Editing a minibinder against a bulb-type lectin domain protein

The target was a bulb-type lectin domain-containing protein from Pseudomonadota.

Target sequence: MGYDVHITRKENWFDKCGPAIALDEWKALTQSDPHMRLDGYASAVVGDGHVLRIDSAGLAVWTAYTGGGGSDCNAWFDFRQGNVVVKNPDGEILRKMWQLAQLLEAKVQGDECEVYGADGHVIL

Starting minibinder: QTKEYRVDKDNIPEELLEILEEFSDDDLLIIYEFIYRVFGPSKPIIEVIKEVLKKKKKKKKKQ

Structure prediction before any mutation:
């Protein structure tokens, strides 16, 4: 099982009701950040000439991420249902998520409702 | 020579399904990691990839 962490305005990220981040807000934020690239997709090359492509309108890459293990490791930030989600973020990504959350008047919440602070550690 | 597979959050393209068992274990892990990092573990395509890897391990043990 993987573990997701969410930038969310909701009390709990999975709530059906509550304040949502608008897709256009997220897009504007990513385009104003010199270290974010709004691609709207992710892709990977596999084997001899096979390319996987996943389209997602709010899918962005944090280009200053240093903790990846190779040329195809990316810090993908995906917009999903009024939240921004990162899969299995490390501490470096969690600190970036917190910074983005401040600008969105949101918080960083893990799958099990843990709240992350500025240093990338759980505070609640 | 380059072939692009558009992977949907809810569906696996038939072209990809037809060739999954033909990929090397290393390539299957790359596919798995890519989809896992973008969609997460609960998508149908992730479960299919896990089953293919499991089948390949069983074949290797029987040889």
């Amino acid at each position: 099982m993987g573990y997701d962490v969410h930038i969310t305005r909701k009390e709990n990220w999975f709530d059906k009701c509550g304040p949502a981040i608008a897709l256009d807000e997220w897009k504007a934020l990513t385009q104003s950040d010199p270290h974010m690239r709004l691609d709207g997709y992710a892709s990977a090359v596999v084997g001899d000439g096979h390319v996987l492509r996943i389209d997602s309108a709010g899918l962005a890459v944090w280009t200053a991420y240093t903790g990846g293990g190779g040329s195809d490791c990316n810090a993908w930030f995906d917009f999903r249902q009024g939240n921004v989600v990162v899969k299995n973020p490390d501490g470096e990504i969690l600190r970036k998520m917190w910074q983005l959350a401040q600008l969105l008047e949101a918080k960083v919440q893990g799958d099990e409702c843990e709240v992350y602070g500025a240093d990338g550690h759980v505070i609640l | 020579q380059t072939k692009e597979y558009r992977v949907d959050k809810d569906n696996i393209p038939e072209e990809l399904l037809e060739i999954l068992e033909e990929f090397s274990d290393d390539d299957l892990l790359i596919i798995y990691e890519f989809i896992y990092r973008v969609f997460g573990p609960s998508k149908p395509i992730i479960e299919v990839i896990k089953e293919v890897l499991k089948k390949k391990k069983k074949k290797k043990k029987k040889q």

Every structure and binding outcome described here was predicted computationally, and none was measured in an experiment.

The first variant, F34Y, ranked lower than the starting design. Phe34, in the binder's second helix, had nestled among the target's Ala42, Ser43, Ala44, Leu52, Ile54 and Trp76. The variant could not be placed reliably, so its contacts were unknown, but a hydroxyl was plausibly costly to bury in this largely nonpolar patch.

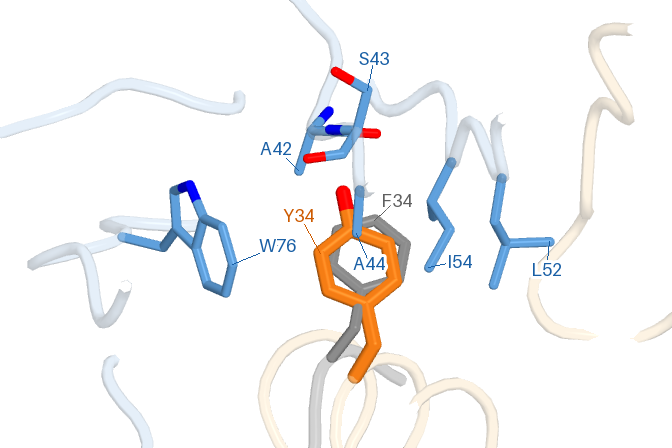
F34Y near target Ala42, Leu52, Ile54 and Trp76, with the old side chain gray, the new one orange and target residues blue. Only one of the repeated predictions is pictured each time, with dashes for its possible hydrogen bonds; the text counts only contacts that most of the models share.

R6M, on the binder's strand, left the ranking about level and was not kept. Arg6 had formed a salt bridge with target Asp55 while lying against the like-charged target Arg53. Methionine still touched Arg53 but removed both attraction and repulsion, which may have cancelled out.

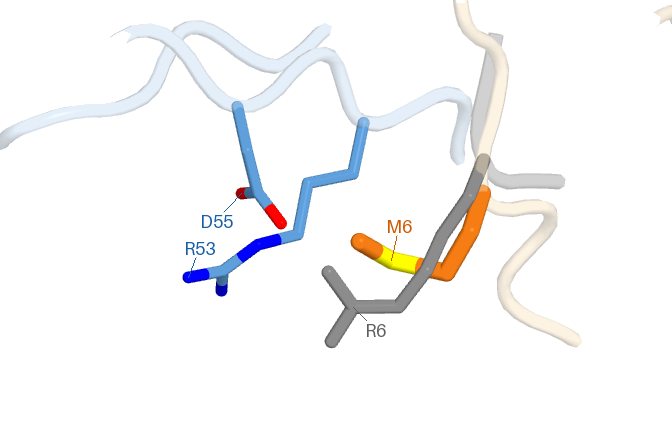
R6M beside target Arg53 and Asp55.

With I31V, in the second helix, predicted affinity was essentially unchanged, and the starting design remained the current lead. Valine reached target Val46 and Leu52 just as isoleucine had, suggesting that the extra carbon was dispensable.

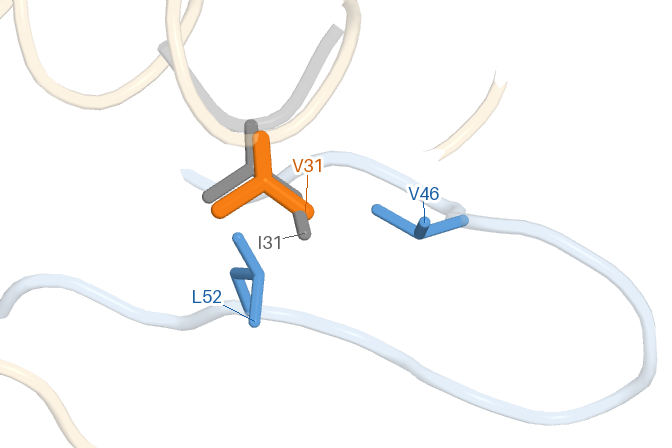
I31V with target Val46 and Leu52.

K9R and I12L together brought a large predicted gain, and this variant became the current lead. Neither original residue had held a steady contact with the target. Arg9, in the loop after the binder's strand, now formed a salt bridge with target Asp78, lay against Ile54 and Ser56, and made a backbone hydrogen bond with Asp55, although it also approached the positive Arg80. Leu12, in the binder's first helix, reached target Ile54 too. Arginine's broad charged tip and leucine's different branching may have anchored this end of the strand, but their contributions were not separated here.

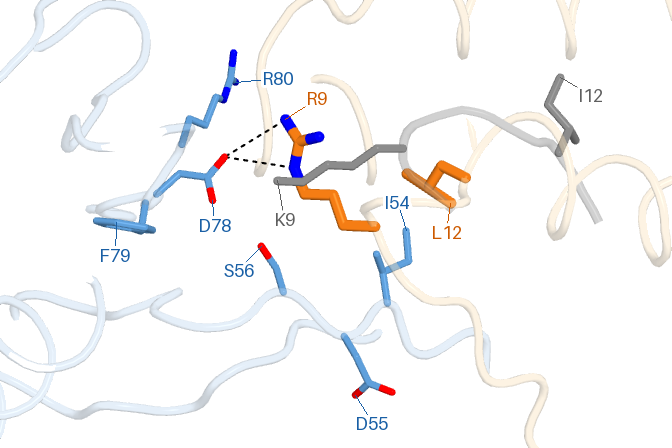
K9R and I12L among target Ile54, Asp55, Ser56, Asp78 and Arg80.

The pair Q1K and L12V came out far behind the current lead in the prediction. Binder Gln1 had only grazed target His50, and lysine found no lasting partner. Valine at position 12 lost leucine's contact with target Ile54. Its shorter reach seemed the likelier cause, though neither edit was tried alone.

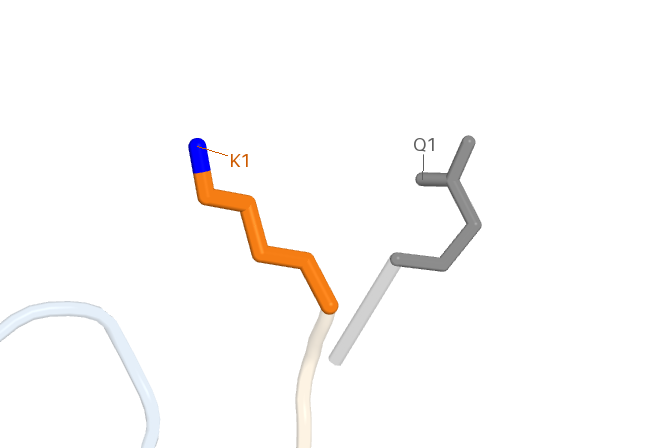
Q1K, with no target residue near enough to be drawn.

R9L caused a large predicted loss. No dependable arrangement of the complex emerged, but leucine could not have replaced arginine's salt bridge to target Asp78. Since the original lysine had not engaged steadily either, this position appeared to suit arginine's particular combination of reach, charge and hydrogen bonding.

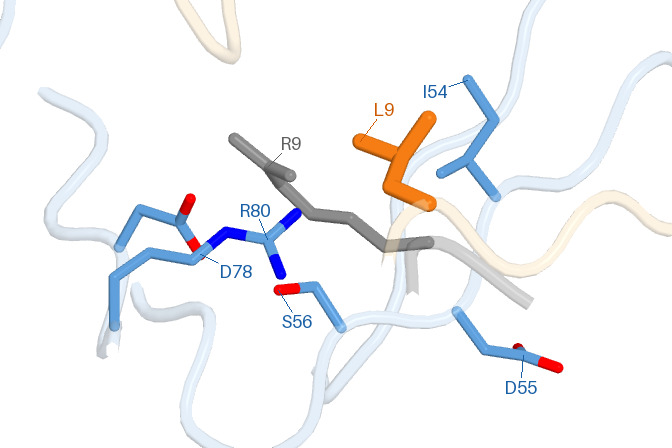
R9L with target Ile54, Asp55, Ser56, Asp78 and Arg80.

Predicted affinity was lower with V7L. Binder Val7 had made backbone hydrogen bonds to target Arg53 and Asp55. Leucine added side-chain contact with target Ile54 but lost the bond to Asp55. Valine branches close to the backbone and favors extended strands, so it may have supported the pairing better.

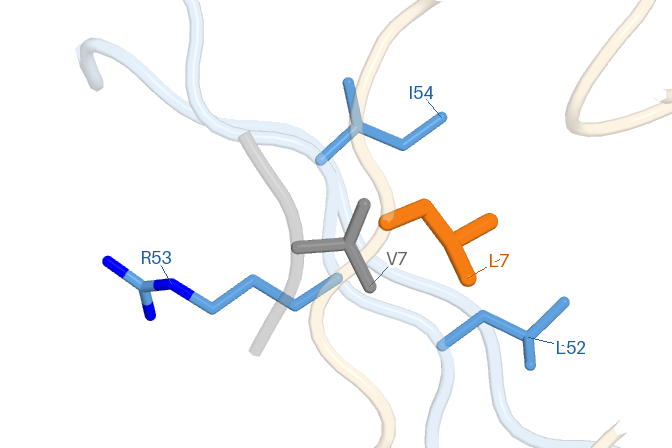
V7L alongside target Leu52, Arg53 and Ile54.

The R6K variant ranked lower. Lysine preserved the salt bridge to target Asp55 but no longer rested against target Arg53. Methionine had earlier done the reverse without a penalty, albeit in the starting design, which suggested that packing against Arg53 mattered more than positive charge alone.

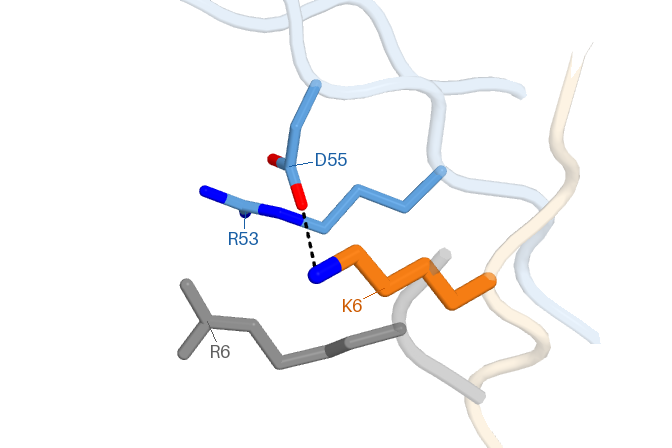
R6K beside target Arg53 and Asp55.

When I30M and F39Y were combined, the modelled interface deteriorated sharply. Binder position 30 touched target Val46 with either side chain. Phe39, just past the binder's second helix, had contacted target Ile54, Ser56, Leu59 and Asp78; tyrosine gained a hydrogen bond to the Ile54 backbone but lost Leu59. Accommodating the hydroxyl may have disturbed nonpolar packing, although the methionine could have contributed to the loss.

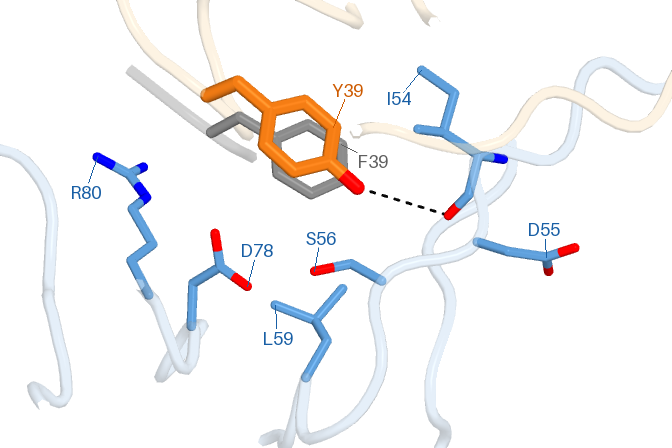
F39Y among target Ile54, Ser56, Leu59 and Asp78.

Y5R ranked far lower than the current lead. The backbone at this strand position still paired with target Val51 and Arg53, but arginine did not reproduce the tyrosine ring's contact with target His50. Backbone pairing was apparently not enough without a suitable side chain above it.

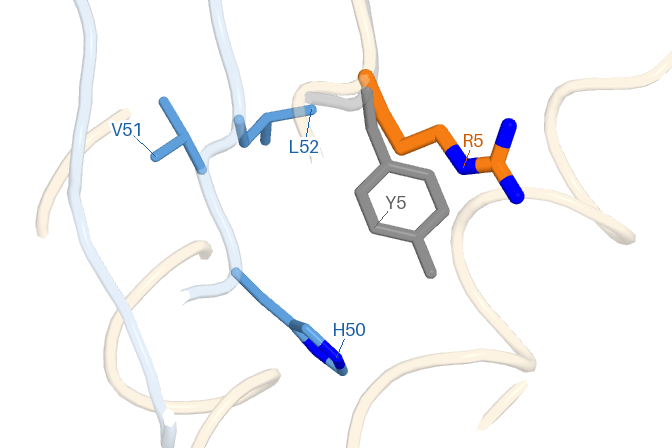
Y5R with target His50, Val51 and Leu52.

For V7T, predicted affinity was much lower. Valine had paired with target Arg53 and Asp55, whereas the variant gave no trustworthy structure to compare. Threonine has nearly valine's shape but swaps a methyl for a hydroxyl, so polarity beside target Leu52 and Ile54 was a plausible cause.

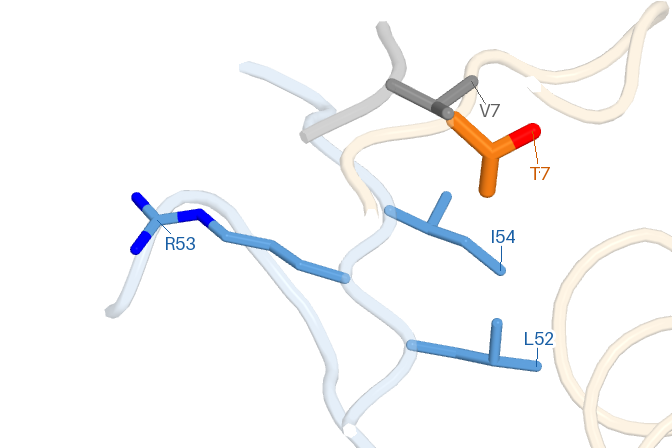
V7T alongside target Leu52, Arg53 and Ile54.

A variant carrying R6D and G40D came out behind in the prediction. Binder Asp6 lost the packing against target Arg53 and faced target Asp55 with a like charge where there had been a salt bridge. In a binder loop, Gly40 had scarcely reached target Lys87; aspartate formed a salt bridge with it but also neared target Asp4. Either repulsion might have outweighed the new attraction.

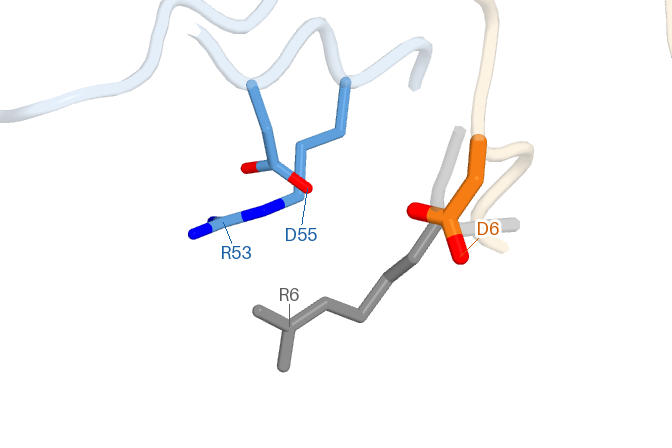
R6D beside target Arg53 and Asp55.

Combining R6K with F39M gave a predicted loss. Lysine again kept the bridge to target Asp55 and gave up Arg53. Methionine held on to target Ile54 but lost the phenylalanine ring's contacts with Ser56, Leu59 and Asp78. Because R6K had already ranked lower alone, the cost of F39M remained uncertain.

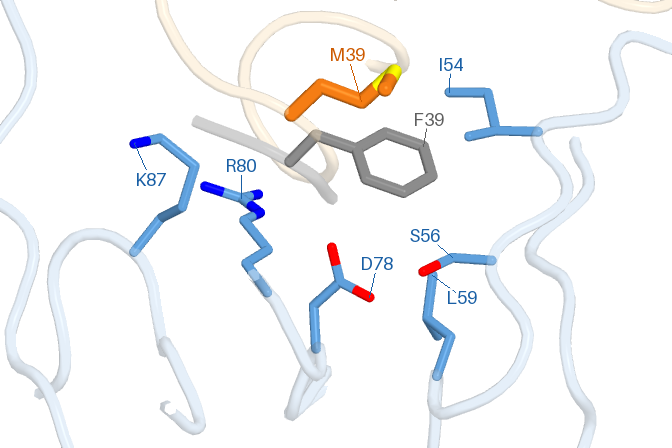
F39M among target Ile54, Ser56, Leu59 and Asp78.

With Y36V, in the second helix, the modelled interface improved, and the edit joined K9R and I12L in the current lead. Both tyrosine and valine merely brushed target Lys87, so local contacts did not explain the result. Elsewhere, binder Val7 gained packing against target Leu52 and Ile54, while binder Phe34 lost Leu52 and binder Asp27 neared target Asp48. A small shift in how the binder sat may have been responsible.

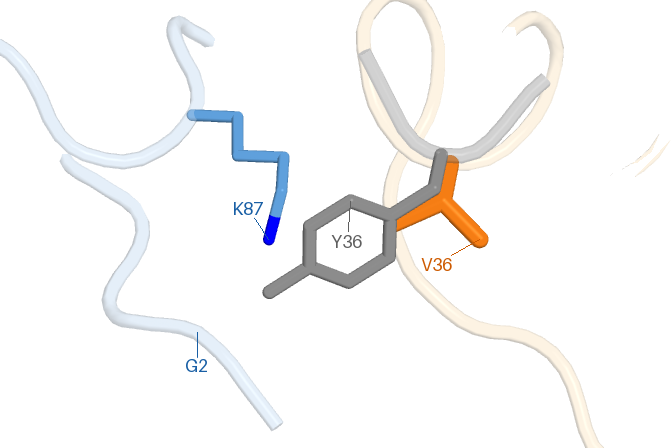
Y36V with target Gly2 and Lys87.

Q1S and Y5F, made together on this new lead, ranked far lower. Serine, like glutamine, only skimmed target His50. Binder Phe5 retained the His50 contact and backbone pairing and added target Leu52, but binder Val7 lost its packing and its backbone bond to target Asp55. Removing the tyrosine hydroxyl may have shifted the strand, though a role for Q1S could not be excluded.

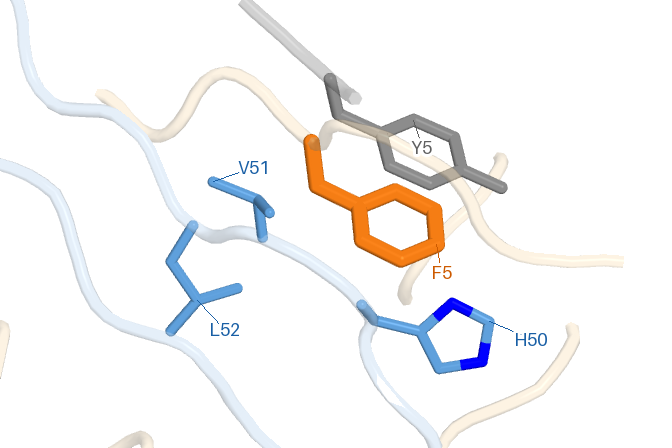
Y5F with target His50, Val51 and Leu52.

K3L fell far behind in the prediction. Lys3, early in the binder's strand, had lain against target His50 and hydrogen-bonded to it through the binder backbone. Leucine lost both contacts, kept the pairing with target Val51 and added one with Gly49. Farther along, binder Val7 again lost its bond to target Asp55, hinting that the disturbance spread along the strand.

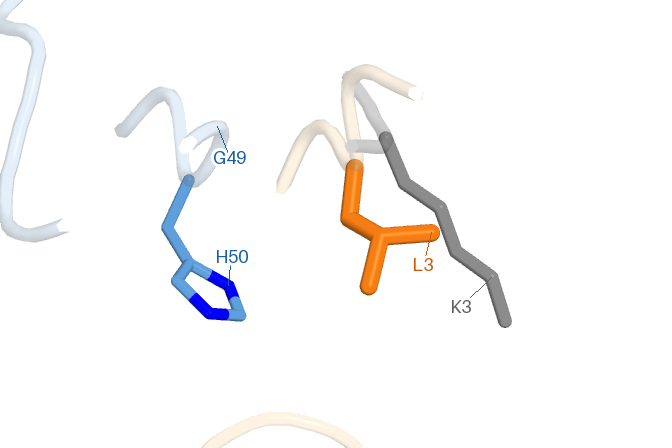
K3L near target Gly49 and His50.

The best design overall carried K9R, I12L and Y36V, and it ranked far higher than the start, with a confidently predicted interface.

Final sequence: QTKEYRVDRDNLPEELLEILEEFSDDDLLIIYEFIVRVFGPSKPIIEVIKEVLKKKKKKKKKQ

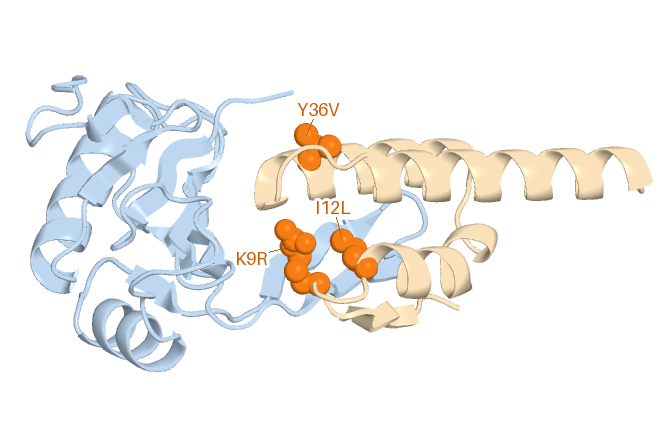
The final complex, with the target pale blue, the binder pale orange and the side chains changed by K9R, I12L and Y36V as orange spheres.

Against this target, the predictions favored a binder strand and adjoining loop that paired backbone to backbone with target Val51, Arg53 and Asp55. Along that stretch they preferred binder Lys3 and Tyr5 against target His50, a long side chain at position 6 able to lie against target Arg53, and a small, nonpolar valine at position 7. The largest gain came with binder Arg9 reaching target Asp78 and binder Leu12 reaching target Ile54.

The predictions also favored nonpolar cover for the neighboring target surface: isoleucine or valine at binder position 31 over Val46 and Leu52, phenylalanine at 34 over Ala42, Ala44 and Ile54, and probably phenylalanine at 39 over Ile54 and Leu59. At the rim, valine was preferred to tyrosine at binder position 36. The changes to avoid were hydroxyls at binder positions 7 and 34, leucine at 3, 7 or 9, arginine at 5 and lysine at 6. Less certainly, since they were tried only in pairs, the predictions also disfavored tyrosine at 39, phenylalanine at 5, a shorter side chain at 12 and acidic residues near the target's aspartates.